Substitutions in a minibinder against a bacterial SMI1/KNR4 family protein

The starting design was a helical minibinder of 72 residues, modelled against a bacterial SMI1/KNR4 family protein.

Target sequence: MNKVELKQLLISSGVPKDLFSLDGGLPNESLCLNNADGIWEVYYSERGMKSQLQKFTSEEEACNYFYKNVLELLS

Starting design: MNRAERMERILKEIAKRALRLYRKKAAGREPSKEEMEEVEEMLERSRHGLTEKEAIAWRVLRKLYRIVERMQ

A model of the two together, with the target as the first chain:
């Protein structure tokens, strides 16, 4: 899936918006998706730090990984 | 049941309960003190000995609980 599809899926599944960011950054206690110079990143952000940072060269792989860590848990 | 399967069941049970509390508050109903404390205790009892992926899941659930706590 792509980022637009991921956002729609998270919203339709009722995932609270404060649990995630699809625009990177360092929001507190949030699962984050970011694109930095063509490298997609998935990480947990807490206390201004990224943890469990995973990198992908594919938007699809990053979005699928992100979905697996949120909706699979909540389903 | 092996350790990983047991931990997955525990985390999914926390998720189920935390989401129920979230939905209750979103509908304008207040969860009981006991319901809130039960989820908090489950989070505390499960916070150690986690694999990296389990720790991410746990932190997401902790945040969900904190969101519920702050809802009016």
């Amino acid at each position: 899936m792509n980022k637009v599809e991921l956002k729609q899926l998270l919203i339709s599944s009722g995932v609270p918006k404060d649990l995630f960011s699809l625009d990177g950054g360092l929001p507190n206690e949030s699962l984050c998706l970011n694109n930095a110079d063509g490298i997609w990143e998935v990480y947990y952000s807490e206390r201004g730090m990224k943890s469990q940072l995973q990198k992908f060269t594919s938007e699809e792989e990053a979005c699928n990984y992100f979905y697996k860590n949120v909706l699979e848990l909540l389903s | 049941m092996n350790r990983a399967e047991r931990m997955e069941r525990i985390l999914k049970e926390i998720a189920k309960r935390a989401l129920r509390l979230y939905r209750k508050k979103a509908a304008g109903r207040e969860p009981s003190k006991e319901e809130m404390e039960e989820v908090e205790e489950m989070l505390e009892r499960s916070r150690h000995g986690l694999t990296e992926k389990e720790a991410i899941a746990w932190r997401v659930l902790r945040k969900l609980y904190r969101i519920v706590e702050r809802m009016q």

All structures and binding outcomes here were computed, and none has experimental support.

Helix 3 supplied most of the interface. Its V60, L61, L64 and I67 covered a nonpolar patch formed by target P16, L19 and L73, while its R59, R62 and R66 paired with the acidic target residues E29 and E46. From helix 1, A15, L19 and Y22 rested against target L73, L74 and P16. Each design was compared with the best so far, called the working design.

The first design changed L to V at position 11, Y to W at position 22 and L to W at position 64. Binder L11 had grazed target L73, while Y22 and L64 had both met target P16. These substitutions were expected to weaken the complex greatly. V11 reached target L73, W22 moved to target G14, and W64 spread over target P16, L19 and L74, but binder R62 and R66 lost salt bridges. The bulky tryptophans may have disturbed the fit. The starting design was kept.

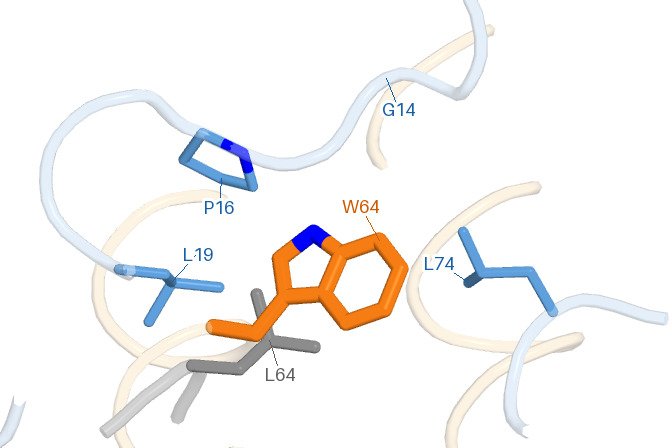
L to W at position 64, with the old side chain gray, the new one orange, and target G14, P16, L19 and L74 blue. Only one of the repeated predictions is pictured each time, with dashes for its possible hydrogen bonds; the discussion ignores those that don't recur across predictions.

Next came A to I at position 15, R to V at position 59 and L to F at position 61. Binder A15 had touched target L73 and L74, R59 target Y44, E46 and S51, and L61 target L73. Scoring predicted far poorer binding, and the design was dropped. No reliable placement emerged, so contacts could not explain the result.

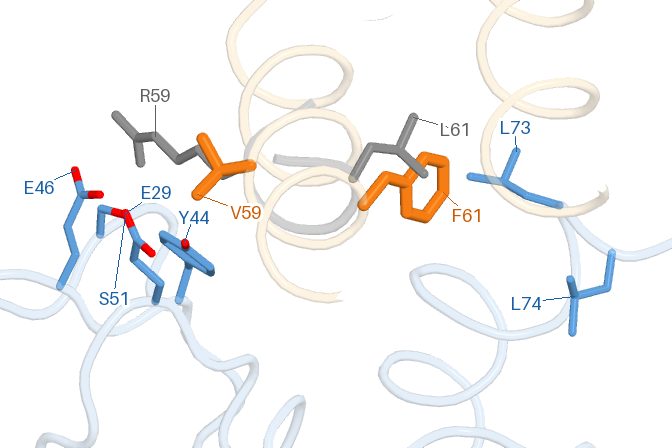
R to V at position 59 and L to F at position 61, with target Y44, E46, S51 and L73.

A single substitution changed K to F at position 63, where the lysine had lain against target D18, L19 and E29 and hydrogen-bonded to the N28 backbone. Given this edit, the binder was predicted to bind worse. The ring settled among target L19, L31, Y44 and V70, and the binder shifted. The new nonpolar contacts apparently did not repay the lost polar ones, so lysine stayed.

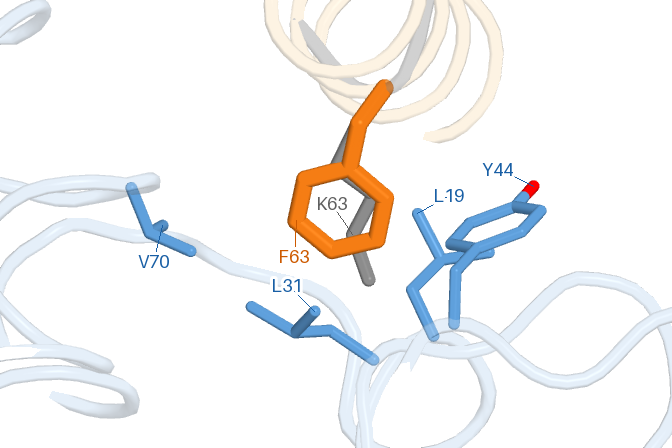
K to F at position 63, with the old binder overlaid on the new pose beside target L19, L31, Y44 and V70.

Another design combined R to G at position 59, R to V at position 62 and I to V at position 67. Both arginines had paired with target E46, R62 also with E29, and the isoleucine had touched target D18 and L19. For this variant, the modelled interface bound worse. G59 made only a backbone hydrogen bond to target Y44, V62 had no stable partner, and V67 kept only target D18. Lost charge pairing was a plausible cause, though no edit was isolated. None was retained.

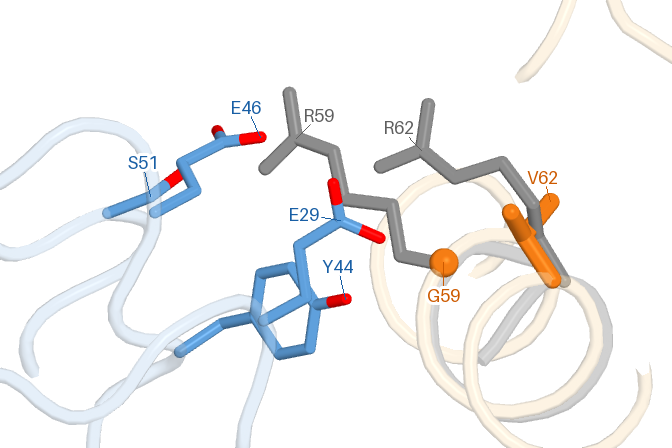
R to G at position 59 and R to V at position 62, with target E29, Y44, E46 and S51.

The next substitutions were N to S at position 2, K to M at position 24 and R to E at position 45, all at sites without lasting target contact. Per the model, binding moved neither clearly up nor down. The new side chains also stayed off the target, which probably explained the indifference, and they were not adopted.

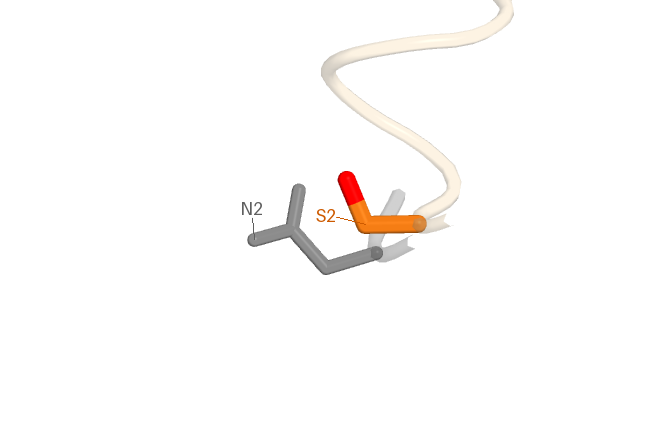
N to S at position 2, with no target residue near enough to draw.

Then came A to K at position 57, where the alanine had only brushed target L73. In simulations, this variant was predicted to bind far more favorably than the working design. The lysine lay along target L73 and hydrogen-bonded to the backbone of target E72 and S75. Its length likely suited the site: the hydrocarbon stem could cover the leucine while the amine reached carbonyls exposed at the end of the target's last helix. This became the working design.

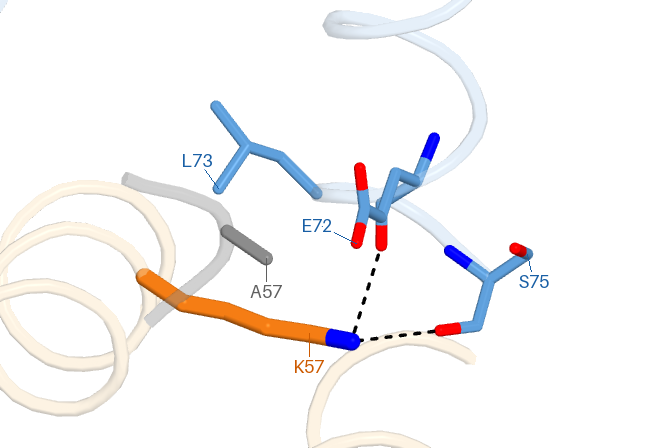
A to K at position 57, with target E72, L73 and S75.

On that background, a design changed Y to N at position 22, R to K at position 62 and L to F at position 64. The tyrosine had touched target P16, the arginine target E29, and the leucine target P16 and L19. The set was expected to leave the complex about as stable. N22 bonded to the target G14 backbone, K62 lost the salt bridge, and F64 kept the leucine's partners. Binder K57 lost its backbone bonds while K12 gained one to target S75, so gains may have offset losses. The working design stood.

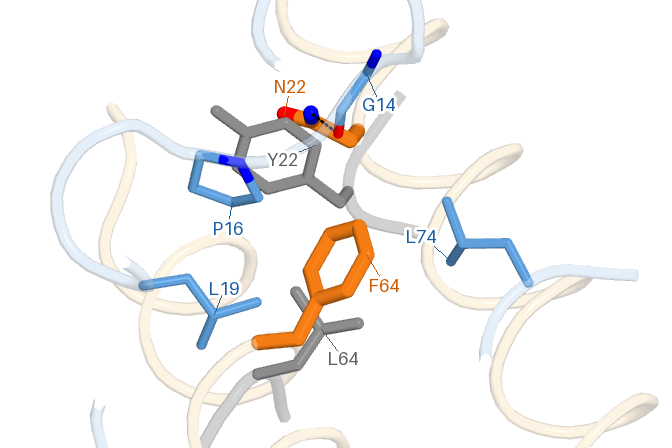
L to F at position 64 and Y to N at position 22, with target G14, P16, L19 and L74.

R to K at position 29 altered a binder loop residue with no regular target partner. Scoring predicted essentially unchanged binding. The lysine preserved the charge and likewise stayed clear of the target. The working design was left as it was.

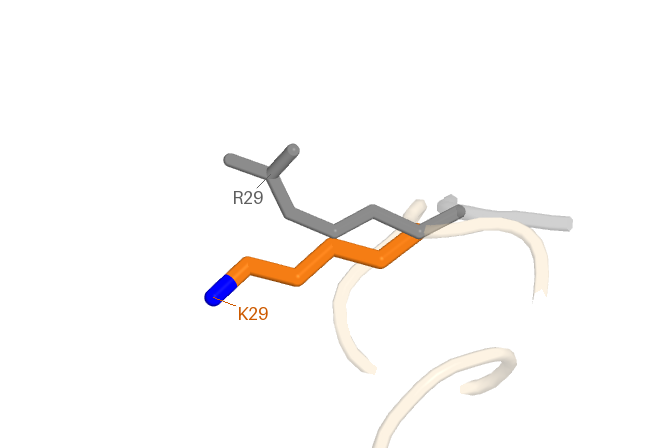
R to K at position 29, with no target residue within drawing range.

L to I at position 64 replaced a side chain that touched target P16 and L19. With this substitution, the binder was predicted to bind worse, and leucine was kept. Isoleucine held on to target L19 but lost P16. Branching closer to the backbone may have fitted this patch less well, at least with the surrounding binder residues unchanged.

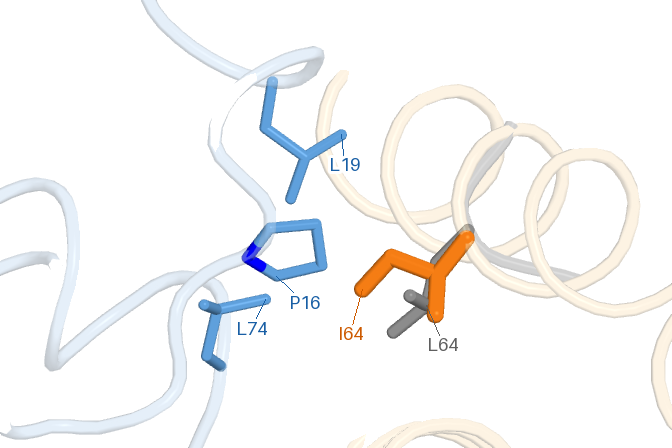
L to I at position 64, with target P16, L19 and L74.

The following design changed L to F at position 19, K to R at position 53 and L to R at position 61. Binder L19 had rested on target L74, while K53 had skimmed target Q52, and L61 target L73 and L74. The computed interface of this variant bound worse. F19 only grazed target G14 through P16, R53 paired with target E72, and R61 bonded to the backbone of target L73 and S75. Binder K57 lost its backbone bonds, suggesting that the arginines competed with it. The design was set aside.

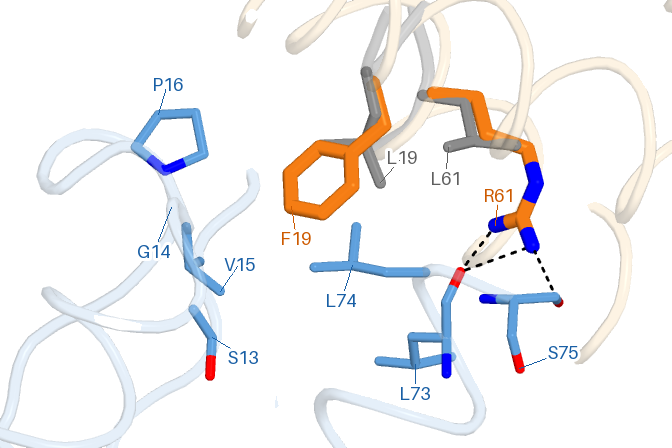
L to F at position 19 and L to R at position 61, with target G14, P16, L73, L74 and S75.

K to R at position 12 and E to G at position 52 were then combined with L to R at position 61. Binder K12 had touched target S75, while E52 had lightly met target S51 and Q52, and L61 target L73 and L74. Per the model, binding moved downward, and nothing was carried forward. R12 kept target S75, G52 had no stable contact, and R61 again bonded to the target backbone as binder K57 lost its bond to target E72. Competition could again have contributed, as could glycine's tendency to loosen a helix.

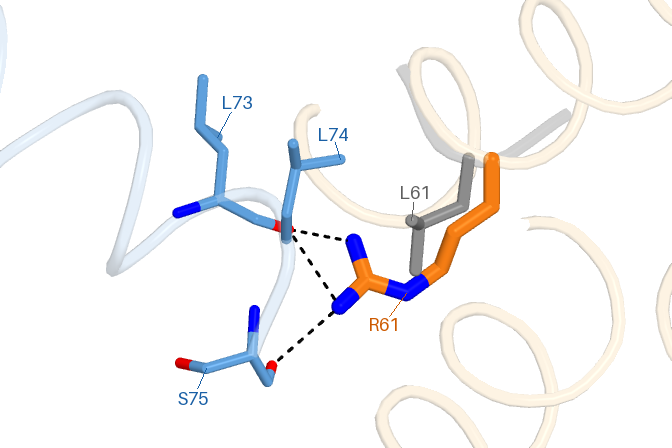
L to R at position 61, with target L73, L74 and S75.

A further design changed I to Y at position 56, V to H at position 60 and L to Y at position 61. The isoleucine had touched target Y44 and Q52, the valine target L19 and Y44, and the leucine, faintly, target L73 and L74. In simulations, the variant was computed to bind far less favorably, and it was discarded. Y56 kept only target Y44, H60 left target L19 for S30 and L73 while keeping Y44, and Y61 bonded to the target L73 backbone. Binder K12, A15 and K57 all lost contacts, perhaps because the rings crowded a closely fitted surface.

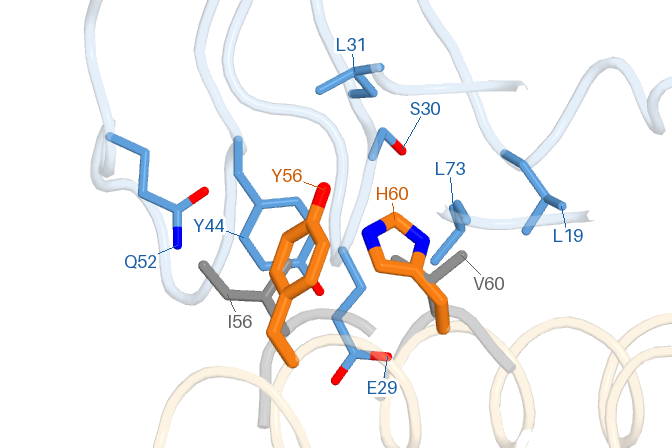
V to H at position 60 and I to Y at position 56, with target L19, S30, Y44, Q52 and L73.

E to Q at position 52 removed a charge that sat loosely beside target S51 and Q52. This was expected to leave the complex much as it was. The glutamine made the same glancing contacts, implying that the charge mattered little. Glutamate stayed.

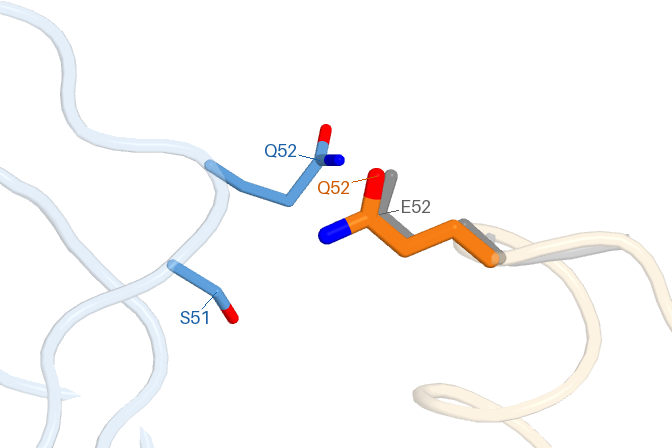
E to Q at binder position 52, with target S51 and Q52.

K to Q at position 12 replaced the lysine lying against target S75. Scoring predicted about the same binding. Glutamine touched that serine too, so the contact seemed not to need a positive charge. The substitution was not taken up.

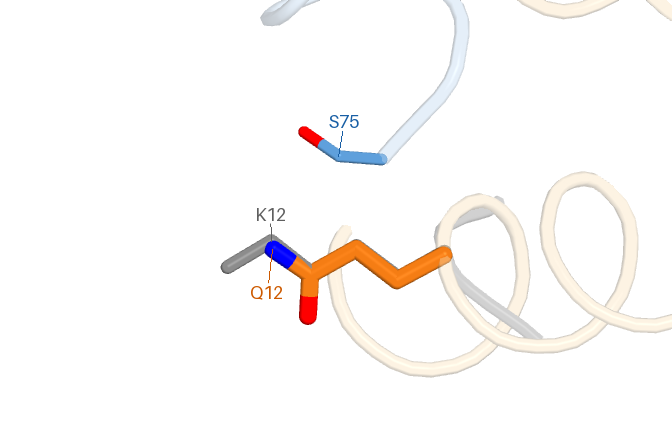
K to Q at position 12, with target S75.

A to F at position 15 enlarged a residue that rested on target L74. Given the phenylalanine, the binder was predicted to bind worse. The ring reached target V15, L73 and L74, but the binder shifted and its K57 lost the bonds to target E72 and S75. Alanine probably allowed a closer approach, and it was retained.

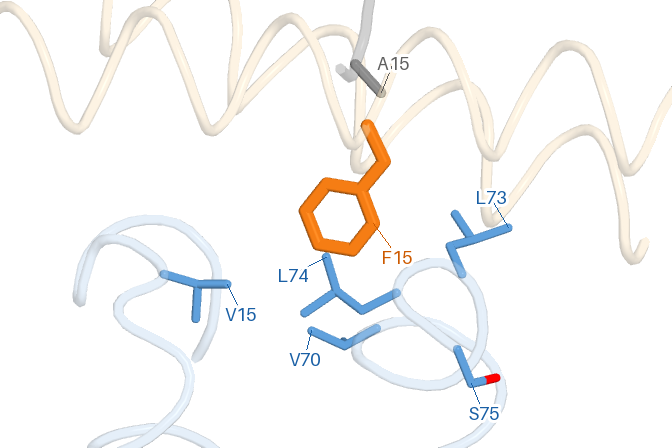
A to F at position 15, with target V15, V70, L73, L74 and S75.

The next design changed R to K at position 29, R to K at position 59 and L to V at position 64. Binder R29 had been off the interface, R59 had paired with target E46, and L64 had touched target P16 and L19. For this variant, the modelled interface bound better. K59 kept the salt bridge and also lay against target Y44, while V64 touched only target L19. Elsewhere, binder V60 gained target L31, L61 gained target L74, and R66 paired with target E29. Since the position 29 edit had been neutral alone, the smaller residues at 59 and 64 may have helped helix 3 settle, though their effects could not be separated. This became the working design.

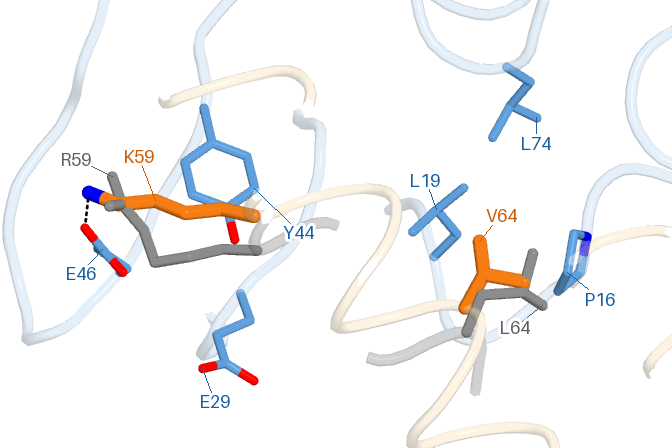
R to K at position 59 and L to V at position 64, with target P16, L19, Y44 and E46.

K to M at position 57 replaced the lysine that covered target L73 and bonded to the E72 and S75 backbone. Per the model, binding moved downward, so lysine was kept. Methionine still covered target L73 but could not donate those hydrogen bonds, and binder K12, A15 and L61 lost contacts nearby. This suggested that the amine mattered as well as the stem.

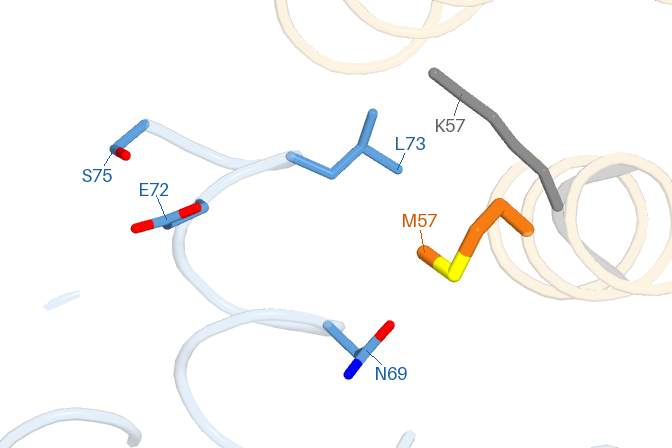
K to M at position 57, with target N69, E72, L73 and S75.

Another design joined K to T at position 57, V to L at position 60 and I to L at position 67. The lysine had engaged target E72, L73 and S75, the valine target L19, L31, Y44 and L73, and the isoleucine target P16, D18 and L19. In simulations, the variant was predicted to bind less favorably, and it was not kept. T57 retained only target L73, L60 only target L31 and Y44, and L67 only target D18. Both missing hydrogen bonds and looser packing could have contributed.

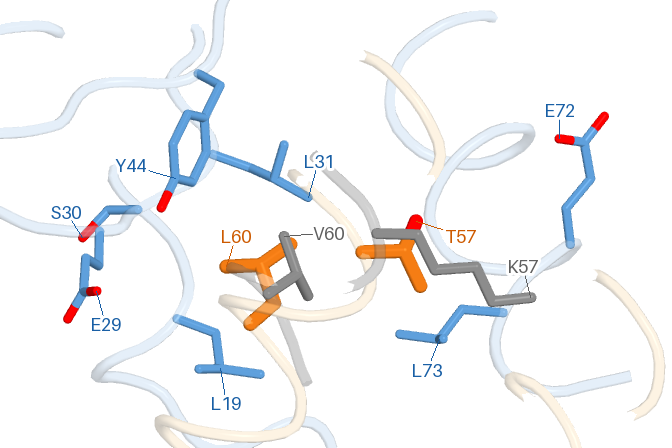
V to L at position 60 and K to T at position 57, with target L19, L31, Y44, E72 and L73.

The best design overall carried A to K at position 57, R to K at positions 29 and 59, and L to V at position 64. It was predicted to bind far better than the start, with a confidently modelled interface.

Final design: MNRAERMERILKEIAKRALRLYRKKAAGKEPSKEEMEEVEEMLERSRHGLTEKEAIKWKVLRKVYRIVERMQ

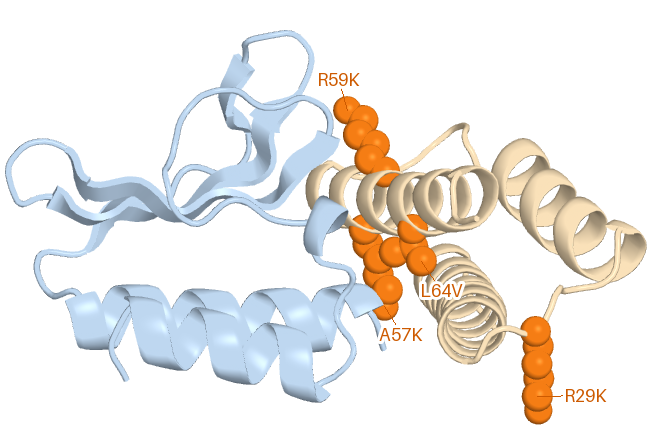
The whole final complex, with the target pale blue, the binder pale orange, and side chains that differ from the start as orange spheres.

For this target, the predictions favored a helix with compact nonpolar residues flanked by long basic ones. The clearest preference was lysine at binder position 57, reaching across target L73 to the backbone of E72 and S75, although one combined design lost those bonds at no net cost. Basic residues at 59, 62 and 66 faced target E46 and E29, and lysine at 63 did better than phenylalanine. Binder I56, V60, L61, V64 and I67 covered the surface around target L19, Y44 and L73, supported by a small A15 on helix 1. Position 64 seemed to depend on context, as isoleucine fared worse alone while valine belonged to an improved combination.

The predictions disfavored bulk at position 15 and, on evidence from combined substitutions only, larger residues at 56, 60 and 61 or loss of the positive charge at 59. They were largely indifferent to glutamine at 12 or 52 and to the substitutions tried away from the interface.